# Reading a binder against FliJ, one mutation at a time

Let us start with the target. It is FliJ, a bacterial flagellar protein, and the binder covers a face built from two of its helical stretches. Much of that face is greasy, with polar and charged groups set among the greasy ones. The binder is a minibinder of 91 residues. All structures and binding outcomes described here were computed, and none was measured in the laboratory.

Target sequence: MARFRFPLQAVLDLREREEQEQQRAVAEVESERRELERRLAEFQRAISGCKAHLRQTLGPGHGAVNTGAARLQMNASIHMQAQAQAVVLQLAGVHRRLERARAGLREASRRRKAIELLRDRREAAWRDALQRREASELDEMAVMRAGRDADGSLKT

Starting binder sequence: MLEFVKRFIRLNFRWFKNMASDDFDDDDDLWILYQVKNFVEFVKKKFKEEYSEDIKELLKKELKKIKEKIKKNGFSEKTEKLLAEIEKIID

In silico complex, binder last:
Amino acid sequence: MARFRFPLQAVLDLREREEQEQQRAVAEVESERRELERRLAEFQRAISGCKAHLRQTLGPGHGAVNTGAARLQMNASIHMQAQAQAVVLQLAGVHRRLERARAGLREASRRRKAIELLRDRREAAWRDALQRREASELDEMAVMRAGRDADGSLKT
Amino acid sequence: MLEFVKRFIRLNFRWFKNMASDDFDDDDDLWILYQVKNFVEFVKKKFKEEYSEDIKELLKKELKKIKEKIKKNGFSEKTEKLLAEIEKIID
Repeated sequence: MARFRFPLQAVLDLREREEQEQQRAVAEVESERRELERRLAEFQRAISGCKAHLRQTLGPGHGAVNTGAARLQMNASIHMQAQAQAVVLQLAGVHRRLERARAGLREASRRRKAIELLRDRREAAWRDALQRREASELDEMAVMRAGRDADGSLKT
Repeated sequence: MLEFVKRFIRLNFRWFKNMASDDFDDDDDLWILYQVKNFVEFVKKKFKEEYSEDIKELLKKELKKIKEKIKKNGFSEKTEKLLAEIEKIID
């Protein structure tokens, strides 16, 4: 049976590989973003825990910080806040990289879709031509049978 | 650069809002506002060239959101003074 051959199949295959490469680039940056968000959530829980523990250590008032343990807890929460701010800075940078990666994927996807649409149109045209050829061959066979019966319509 | 600085500011204020307690505690509010003050000072120093009217407006907008969150629990005199100090530093 006849088989459709797309002369630009190698180009389509290349564009598919390029698109897949961009998909992996986006996924890698998304993984970085998710890790940074996870670290922020951990810092939030740790700081909240330090503040809750500090309230228990200081008693009902908020003024008397006279123990070494309370000072260490306060210093730890300040240090974790600084670390969290550093992670937020990294997260802002990752957001910029993610926007760039997504733009690259959109472009690669557009280029692949353009070639794929061309292939689909050529395949549809090829299929329609094949179907018309088969219909013409059946009509030709019917005319030969009618001509063999001497109906006399072959002259038209 | 300007869009990066705006994103950095928004993410930091998201952090500050998440750290703000739903329960009233004046010491928690003061701690958050002190961190906000330090952050505004950092932005002014680190991003001096980008520190425009756009950035001032963004900082004031985000500070207003924090004010509204802590205002549900009421304001102490110390909290009002620190808020005023932060607003002054933004300008």

On the target, the first stretch ran from Glu37 through Leu40, Phe43, Gln44 and Ile47 to Lys51 and Arg55. The second ran from Met74 through Ser77, Gln81, Ala84, Val88, Leu89 and Ala92 to His95 and Arg96. The binder met them mainly with its helix 1, and helix 2 added further contacts. In each trial, mutations were made to the parent sequence, meaning the best design so far, and a variant became the new parent only if it was predicted to bind better.

## Trial 1: phenylalanine 8 to tyrosine, tryptophan 31 to alanine

We examined binding to the target for the variant with phenylalanine 8 to tyrosine and tryptophan 31 to alanine, and the predicted result was a large loss relative to the parent sequence. In the parent, the binder's Phe8, on helix 1, lay against the target's Val88, Leu89 and Ala92, while Trp31, on helix 2, covered Gln81. The variant had no reliable modelled pose, so its new contacts cannot be read. Tyrosine puts a polar group near a greasy patch and alanine gives up a large ring, but this pair cannot say which mattered.

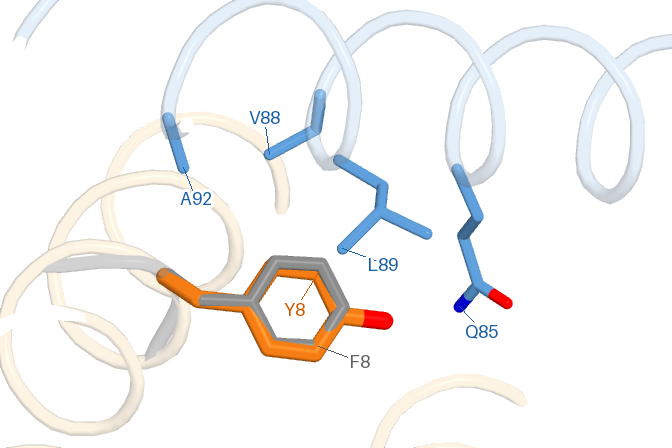
Phenylalanine 8 to tyrosine, with the old side chain in gray, the new one in orange and the target's Gln85, Val88, Leu89 and Ala92 in blue; the variant is laid onto the parent's pose. Each close-up shows one of several predicted models, with close polar atoms joined by dashes; the text goes by what most predictions agree on, which may be fewer bonds.

## Trial 2: tryptophan 31 to alanine

With tryptophan 31 to alanine alone in place, predicted binding fell sharply. This isolated one half of the previous pair. The parent's Trp31 packed against the target's Gln81, and no dependable placement came back for the variant. Alanine is probably too small to replace the surface that the indole ring buried.

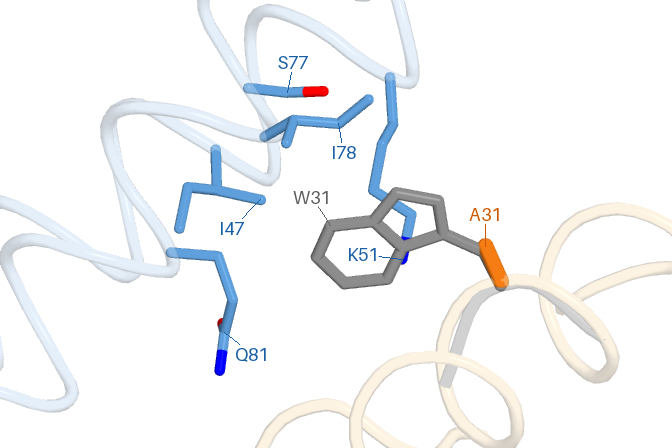
Tryptophan 31 to alanine, laid onto the parent's pose, near the target's Ile47, Lys51, Ser77, Ile78 and Gln81.

## Trial 3: tryptophan 15 to asparagine, tryptophan 31 to phenylalanine

With tryptophan 15 to asparagine and tryptophan 31 to phenylalanine in place, binding to the target was predicted to be far weaker than for the parent sequence. Trp15, on helix 1, touched the target's Leu40, Phe43, Gln44, Ile47, Gln81 and Ala84, and also hydrogen-bonded to Gln81. Asparagine is small and polar, a likely poor match for so greasy a pocket. The modelled pose was again too uncertain to show what replaced those contacts, and the two mutations were not separated.

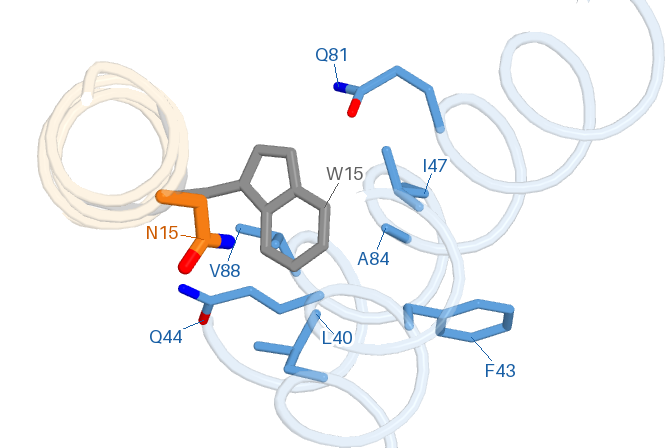
Tryptophan 15 to asparagine, laid onto the parent's pose, near the target's Leu40, Phe43, Gln44, Ile47, Gln81, Ala84 and Val88.

## Trial 4: phenylalanine 4 to tyrosine, phenylalanine 8 to glutamate

A note on phenylalanine 4 to tyrosine with phenylalanine 8 to glutamate: together they were predicted to weaken affinity for the target greatly. Both residues sit on the binder's helix 1. Phe4 had rested on the target's Leu89, Ala92 and Arg96, and Phe8 on Val88, Leu89 and Ala92. A charged glutamate facing valine, leucine and alanine is plausibly costly, though tyrosine 4 may have contributed. No trustworthy pose was available to settle it.

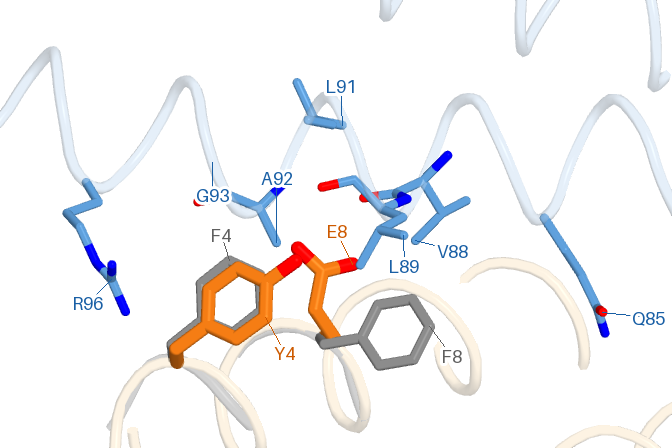
Phenylalanine 4 to tyrosine and phenylalanine 8 to glutamate, laid onto the parent's pose, near the target's Gln85, Val88, Leu89, Leu91, Ala92, Gly93 and Arg96.

## Trial 5: leucine 11 to serine, arginine 14 to glycine, aspartate 28 to glutamate

We examined binding for the variant with leucine 11 to serine, arginine 14 to glycine and aspartate 28 to glutamate, and the prediction was a large loss against the parent sequence. On helix 1, Leu11 had packed on the target's Leu91 and Ala92, and Arg14 had formed a salt bridge with Glu37. On helix 2, Asp28 had lain against Lys51 and paired with Arg55. Serine gives up greasy surface and glycine gives up a charge, whereas glutamate keeps its charge, so the first two look likelier culprits. That is only an inference, as the model gave no clear pose.

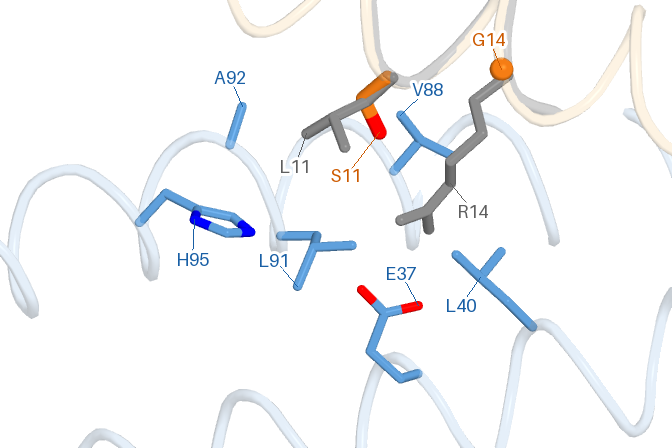
Leucine 11 to serine and arginine 14 to glycine, laid onto the parent's pose, near the target's Glu37, Leu40, Val88, Leu91, Ala92 and His95.

## Trial 6: methionine 19 to phenylalanine

With methionine 19 to phenylalanine in place, predicted binding rose, and this variant became the parent sequence. Residue 19 lies toward the end of the binder's helix 1. Both side chains packed on the target's Gln44 and Ile47, and the neighbouring Asn18 even lost its backbone hydrogen bond to Gln44. The contacts therefore do not explain the gain.

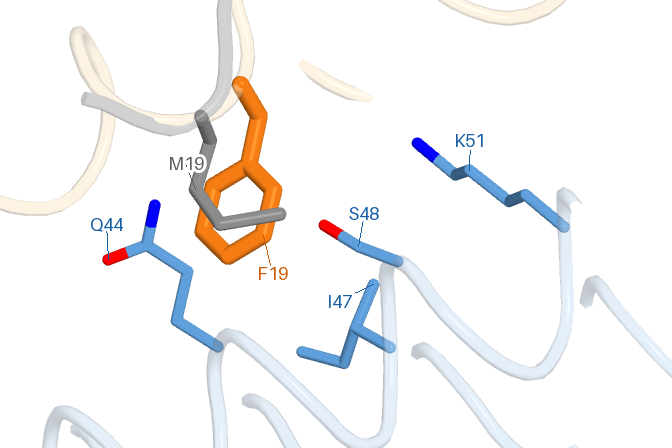
Methionine 19 to phenylalanine, near the target's Gln44, Ile47, Ser48 and Lys51.

## Trial 7: phenylalanine 4 to leucine, phenylalanine 16 to tryptophan, aspartate 29 to lysine

With phenylalanine 4 to leucine, phenylalanine 16 to tryptophan and aspartate 29 to lysine in place, binding was predicted to be far weaker than for the parent sequence. The binder settled in a different pose. Phe4 had packed on the target's Leu89, Ala92 and Gly93; Leu4 packed on Leu91 and Ala92. Residue 16 grazed Gln81 before and after, and residue 29 had no steady contact in either case. The smaller side chain at position 4 may have held less well, but the shifted pose keeps the blame shared.

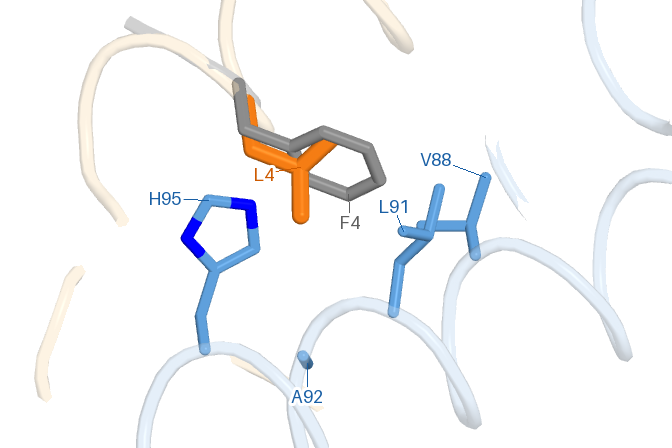
Phenylalanine 4 to leucine, with the old binder laid onto the new pose, near the target's Val88, Leu91, Ala92 and His95.

## Trial 8: phenylalanine 4 to glycine, asparagine 12 to glutamine, tryptophan 15 to tyrosine

A note on phenylalanine 4 to glycine, asparagine 12 to glutamine and tryptophan 15 to tyrosine: the set was predicted to weaken affinity greatly. Phe4 had covered the target's Leu89, Ala92 and Gly93, Asn12 had touched Val88, and Trp15 had filled the pocket around Leu40, Phe43 and Ile47. Glycine has no side chain to pack, and tyrosine is smaller than tryptophan, so lost burial is a fair guess. The modelled pose was too unsure to divide the loss among the three.

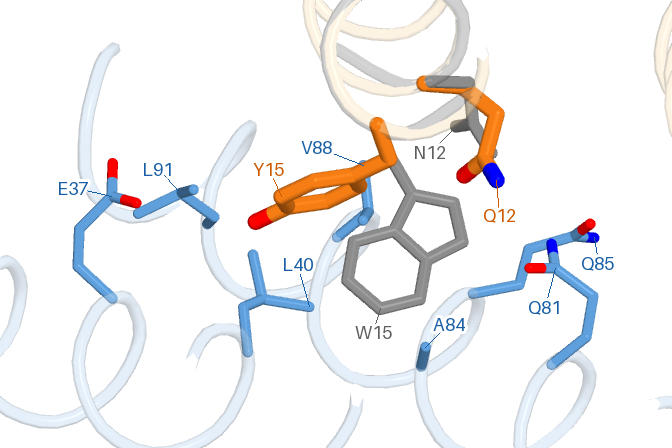
Tryptophan 15 to tyrosine and asparagine 12 to glutamine, laid onto the parent's pose, near the target's Glu37, Leu40, Gln81, Ala84, Gln85, Val88 and Leu91.

## Trial 9: tryptophan 15 to phenylalanine

We examined binding for tryptophan 15 to phenylalanine on its own, and the predicted result was a large loss relative to the parent sequence. Trp15 had packed on the target's Leu40, Phe43, Gln44, Ile47, Gln81 and Ala84, with a hydrogen bond to Gln81. Phenylalanine stays aromatic, but it is smaller and its side chain cannot hydrogen-bond. Either shortfall could matter; without a firm pose, the model did not show which.

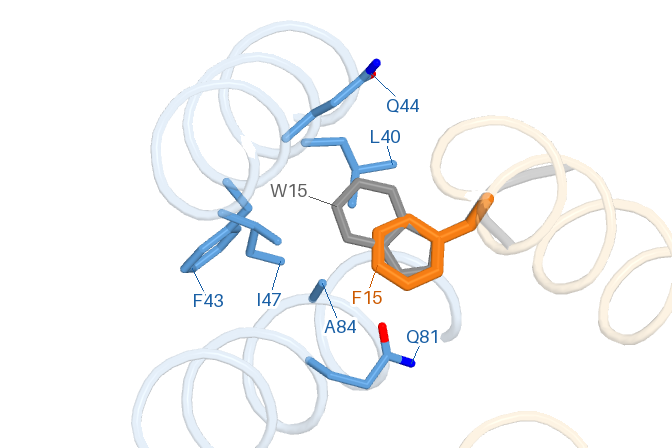
Tryptophan 15 to phenylalanine, laid onto the parent's pose, near the target's Leu40, Phe43, Gln44, Ile47, Gln81 and Ala84.

## Trial 10: phenylalanine 19 to leucine, aspartate 27 to isoleucine

With phenylalanine 19 to leucine and aspartate 27 to isoleucine in place, predicted binding rose, and the pair was carried into the parent sequence. Leu19 kept the packing on the target's Gln44 and Ile47 and added a backbone hydrogen bond to Lys51. On helix 2, Asp27 had made no steady contact, while Ile27 packed on Leu54 and Leu58. Asn18 regained its backbone hydrogen bond to Gln44 but no longer packed there. Greasy isoleucine plausibly suits two leucines better than a charge does, though the credit belongs to the pair.

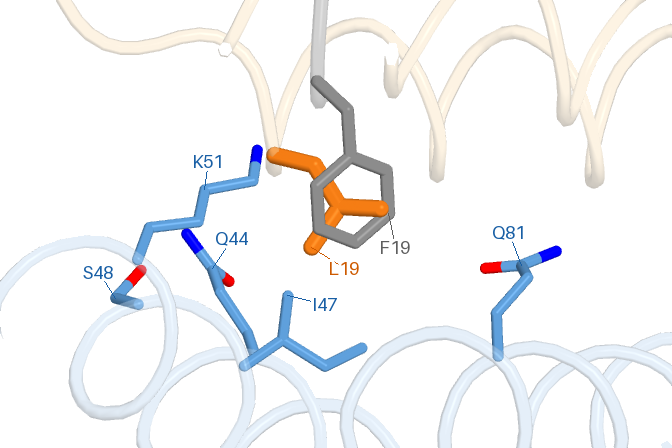
Phenylalanine 19 to leucine, near the target's Gln44, Ile47, Ser48, Lys51 and Gln81.

## Trial 11: asparagine 12 to serine, phenylalanine 39 to alanine

With asparagine 12 to serine and phenylalanine 39 to alanine in place, binding was predicted to be weaker than for the parent sequence. Asn12 had packed on the target's Val88, but Ser12 only grazed Val88 and Gln85. On helix 2, residue 39 made just a marginal contact with Gln85 either way. Trp15 also lost its packing on Ile47. Less buried surface may explain the result, but neither mutation was isolated.

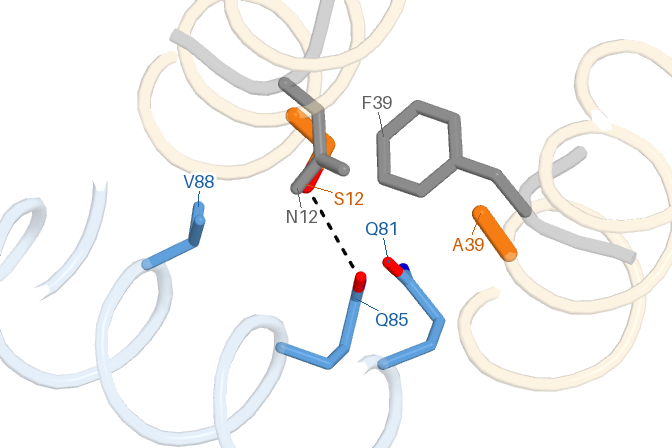
Asparagine 12 to serine and phenylalanine 39 to alanine, near the target's Gln81, Gln85 and Val88.

## Trial 12: leucine 11 to phenylalanine, leucine 19 to proline, phenylalanine 42 to isoleucine

A note on leucine 11 to phenylalanine, leucine 19 to proline and phenylalanine 42 to isoleucine: they were predicted to weaken affinity greatly. Leu11 had packed on the target's Leu91 and Ala92, and Leu19 on Gln44 and Ile47, with its backbone bonded to Lys51. Phe42, on helix 2, had only skimmed Gln85. Proline commonly disrupts helices, which makes it a suspect here, but the pose was unreliable and the three came together.

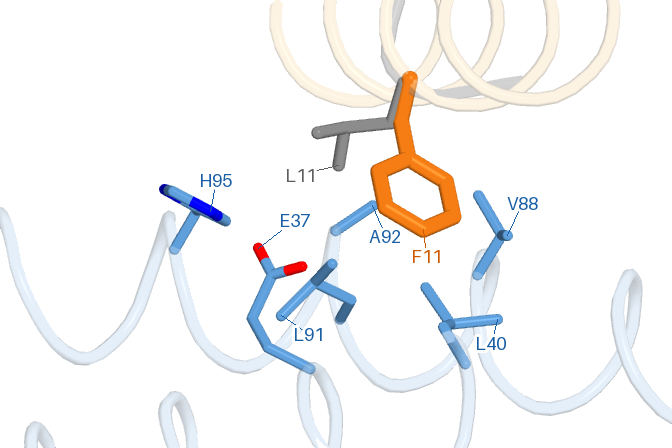
Leucine 11 to phenylalanine, laid onto the parent's pose, near the target's Glu37, Leu40, Val88, Leu91, Ala92 and His95.

## Trial 13: tryptophan 31 to alanine

We examined binding for tryptophan 31 to alanine once more, now in the newer parent sequence, and the prediction was again a large loss. Here Trp31 had packed on the target's Ile47, Lys51, Met74, Ser77 and Gln81 and hydrogen-bonded to Ser77. Alanine can supply neither that breadth nor the side-chain hydrogen bond, which probably accounts for the drop. No confident structure emerged for the variant.

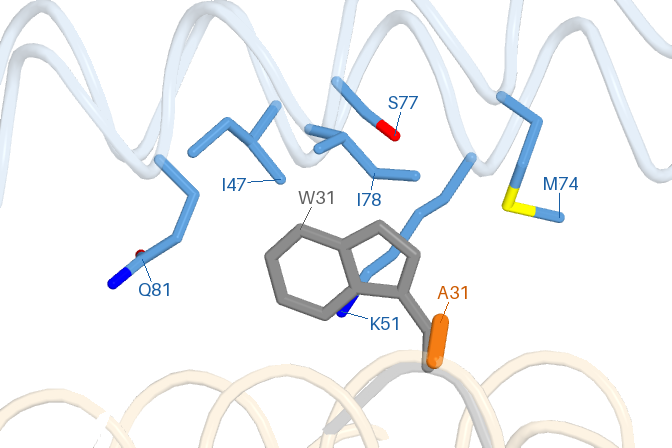
Tryptophan 31 to alanine, laid onto the parent's pose, near the target's Ile47, Lys51, Met74, Ser77, Ile78 and Gln81.

## Trial 14: arginine 14 to lysine, tryptophan 31 to methionine

With arginine 14 to lysine and tryptophan 31 to methionine in place, predicted binding fell steeply. Arg14's salt bridge with the target's Glu37 disappeared, and Lys14 found no steady partner. Met31 kept only Lys51 and Met74 from tryptophan's wider set, without the hydrogen bond to Ser77. Leu19 lost its packing on Gln44 as well. Methionine is greasy but smaller than tryptophan, a likely part of the loss alongside the missing charge pair.

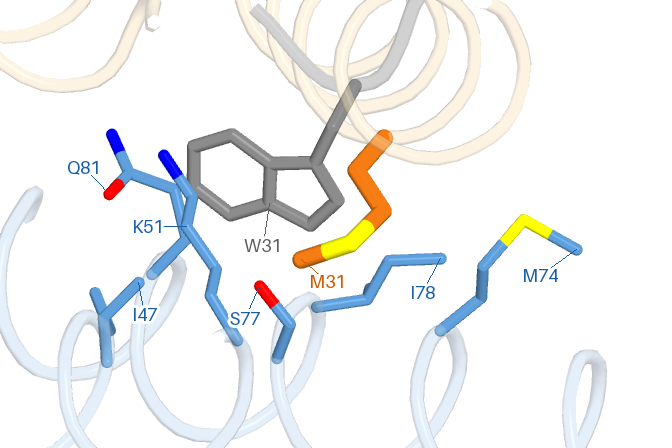
Tryptophan 31 to methionine, near the target's Ile47, Lys51, Met74, Ser77, Ile78 and Gln81.

## Trial 15: tryptophan 15 to tyrosine

With tryptophan 15 to tyrosine alone in place, binding was predicted to be weaker than for the parent sequence. Tyr15 still packed on the target's Leu40, Gln44, Ile47 and Ala84, but contact with Phe43 and the hydrogen bond to Gln81 were gone. Elsewhere, Arg14 lost its salt bridge with Glu37, and Trp31 lost its packing on Gln81. Tyrosine's smaller ring probably fills this pocket less completely.

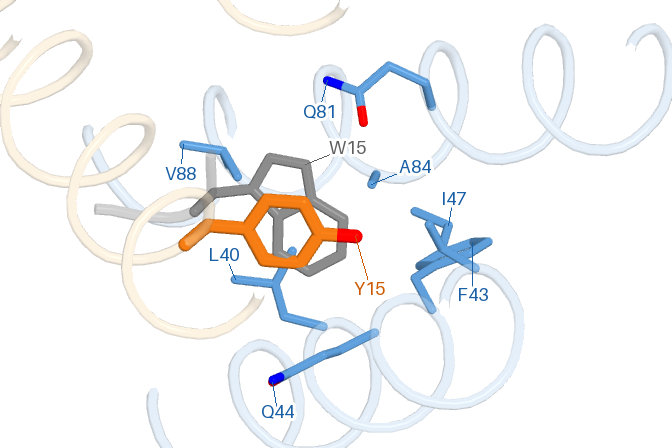
Tryptophan 15 to tyrosine, near the target's Leu40, Phe43, Gln44, Ile47, Gln81, Ala84 and Val88.

## Trial 16: phenylalanine 4 to leucine, phenylalanine 8 to tyrosine

A note on phenylalanine 4 to leucine with phenylalanine 8 to tyrosine: the pair was predicted to weaken affinity for the target. Leu4 kept Ala92 but lost Leu89 and Gly93, while Tyr8 kept Val88 and Leu89 but lost Ala92. Arg7 picked up packing on the target's Arg96, evidently without making up the difference. Reduced greasy contact is the likely reason, shared between the two positions.

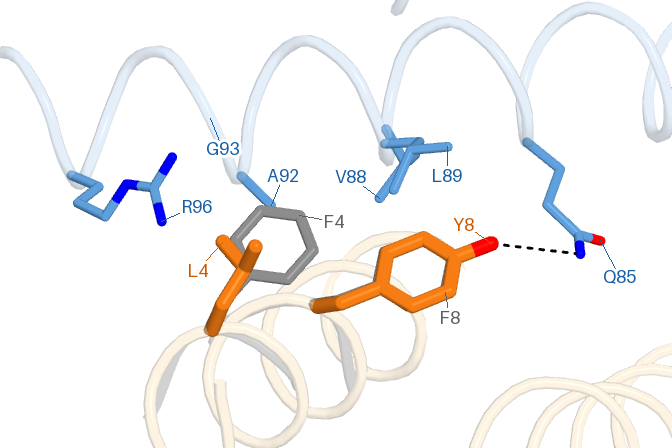
Phenylalanine 8 to tyrosine and phenylalanine 4 to leucine, near the target's Gln85, Val88, Leu89, Ala92, Gly93 and Arg96.

## Trial 17: arginine 7 to aspartate, asparagine 12 to serine, isoleucine 32 to threonine

We examined binding for the variant with arginine 7 to aspartate, asparagine 12 to serine and isoleucine 32 to threonine, and the predicted result was a gain over the parent sequence, which it replaced. Arg7 had packed on the target's Ala92 and His95 and paired with Glu99; Asp7 instead formed a salt bridge with Arg96. Ser12 exchanged packing on Val88 for a hydrogen bond to Gln85. Residue 32, on helix 2, stayed at the margin of Lys51. Trp15 gained packing on Val88, and Phe39 on Gln85. The new polar partnerships may have helped, but the three mutations share the credit.

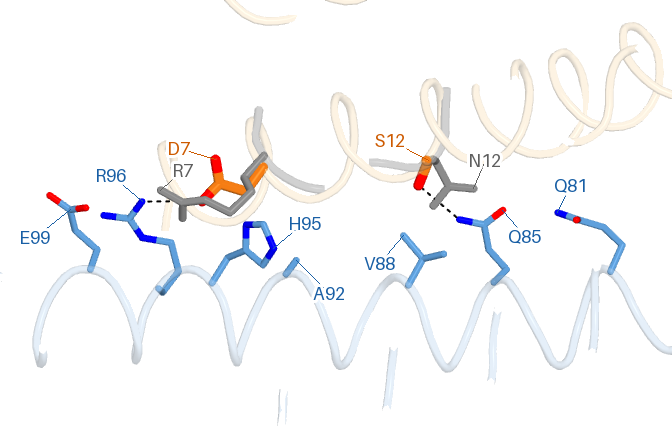
Arginine 7 to aspartate and asparagine 12 to serine, near the target's Gln81, Gln85, Val88, Ala92, His95, Arg96 and Glu99.

## The best design

The variant from trial 17 was the overall best, and it was predicted to bind far more strongly than the starting design. It carried aspartate 7, serine 12, leucine 19, isoleucine 27 and threonine 32.

Final binder sequence: MLEFVKDFIRLSFRWFKNLASDDFDDIDDLWTLYQVKNFVEFVKKKFKEEYSEDIKELLKKELKKIKEKIKKNGFSEKTEKLLAEIEKIID

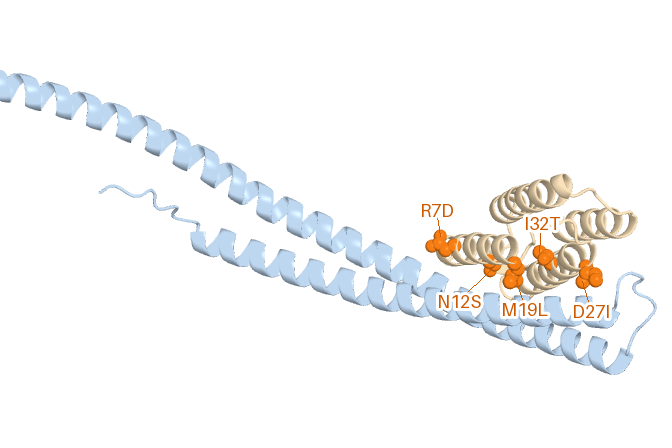
The whole final complex, with the target in pale blue, the binder in pale orange and the side chains that differ from the start shown as orange spheres.

## What this target wants from a binder

The predictions favored, above all, two tryptophans on the binder. At position 15, phenylalanine and tyrosine each lost ground when tried alone, so the pocket around the target's Leu40, Phe43, Ile47 and Ala84 seems to want the full indole, with its hydrogen bond to Gln81. At position 31, alanine alone failed in two different parents, and the larger phenylalanine and methionine also lost in combinations.

Positions 4 and 8 favored phenylalanine against the greasy patch around Leu89 and Ala92. Every replacement there came with another mutation, so that advice is less certain. The same caution applies to leucine at 11 and to arginine at 14, which faced Glu37.

Position 19 favored a greasy side chain: phenylalanine alone improved on methionine, and leucine then did well alongside isoleucine 27, which reached Leu54 and Leu58. Aspartate 7 opposite Arg96 and serine 12 beside Gln85 belonged to a winning set, yet serine 12 had also appeared in a losing one, so its value appears to depend on its company. Aspartate 28, near Lys51 and Arg55, was kept throughout, and its one replacement was never isolated.

What the predictions advise against is shrinking either tryptophan. With less certainty, they also caution against placing charge or extra polarity on the Leu89 and Ala92 patch, and against proline in helix 1 at position 19.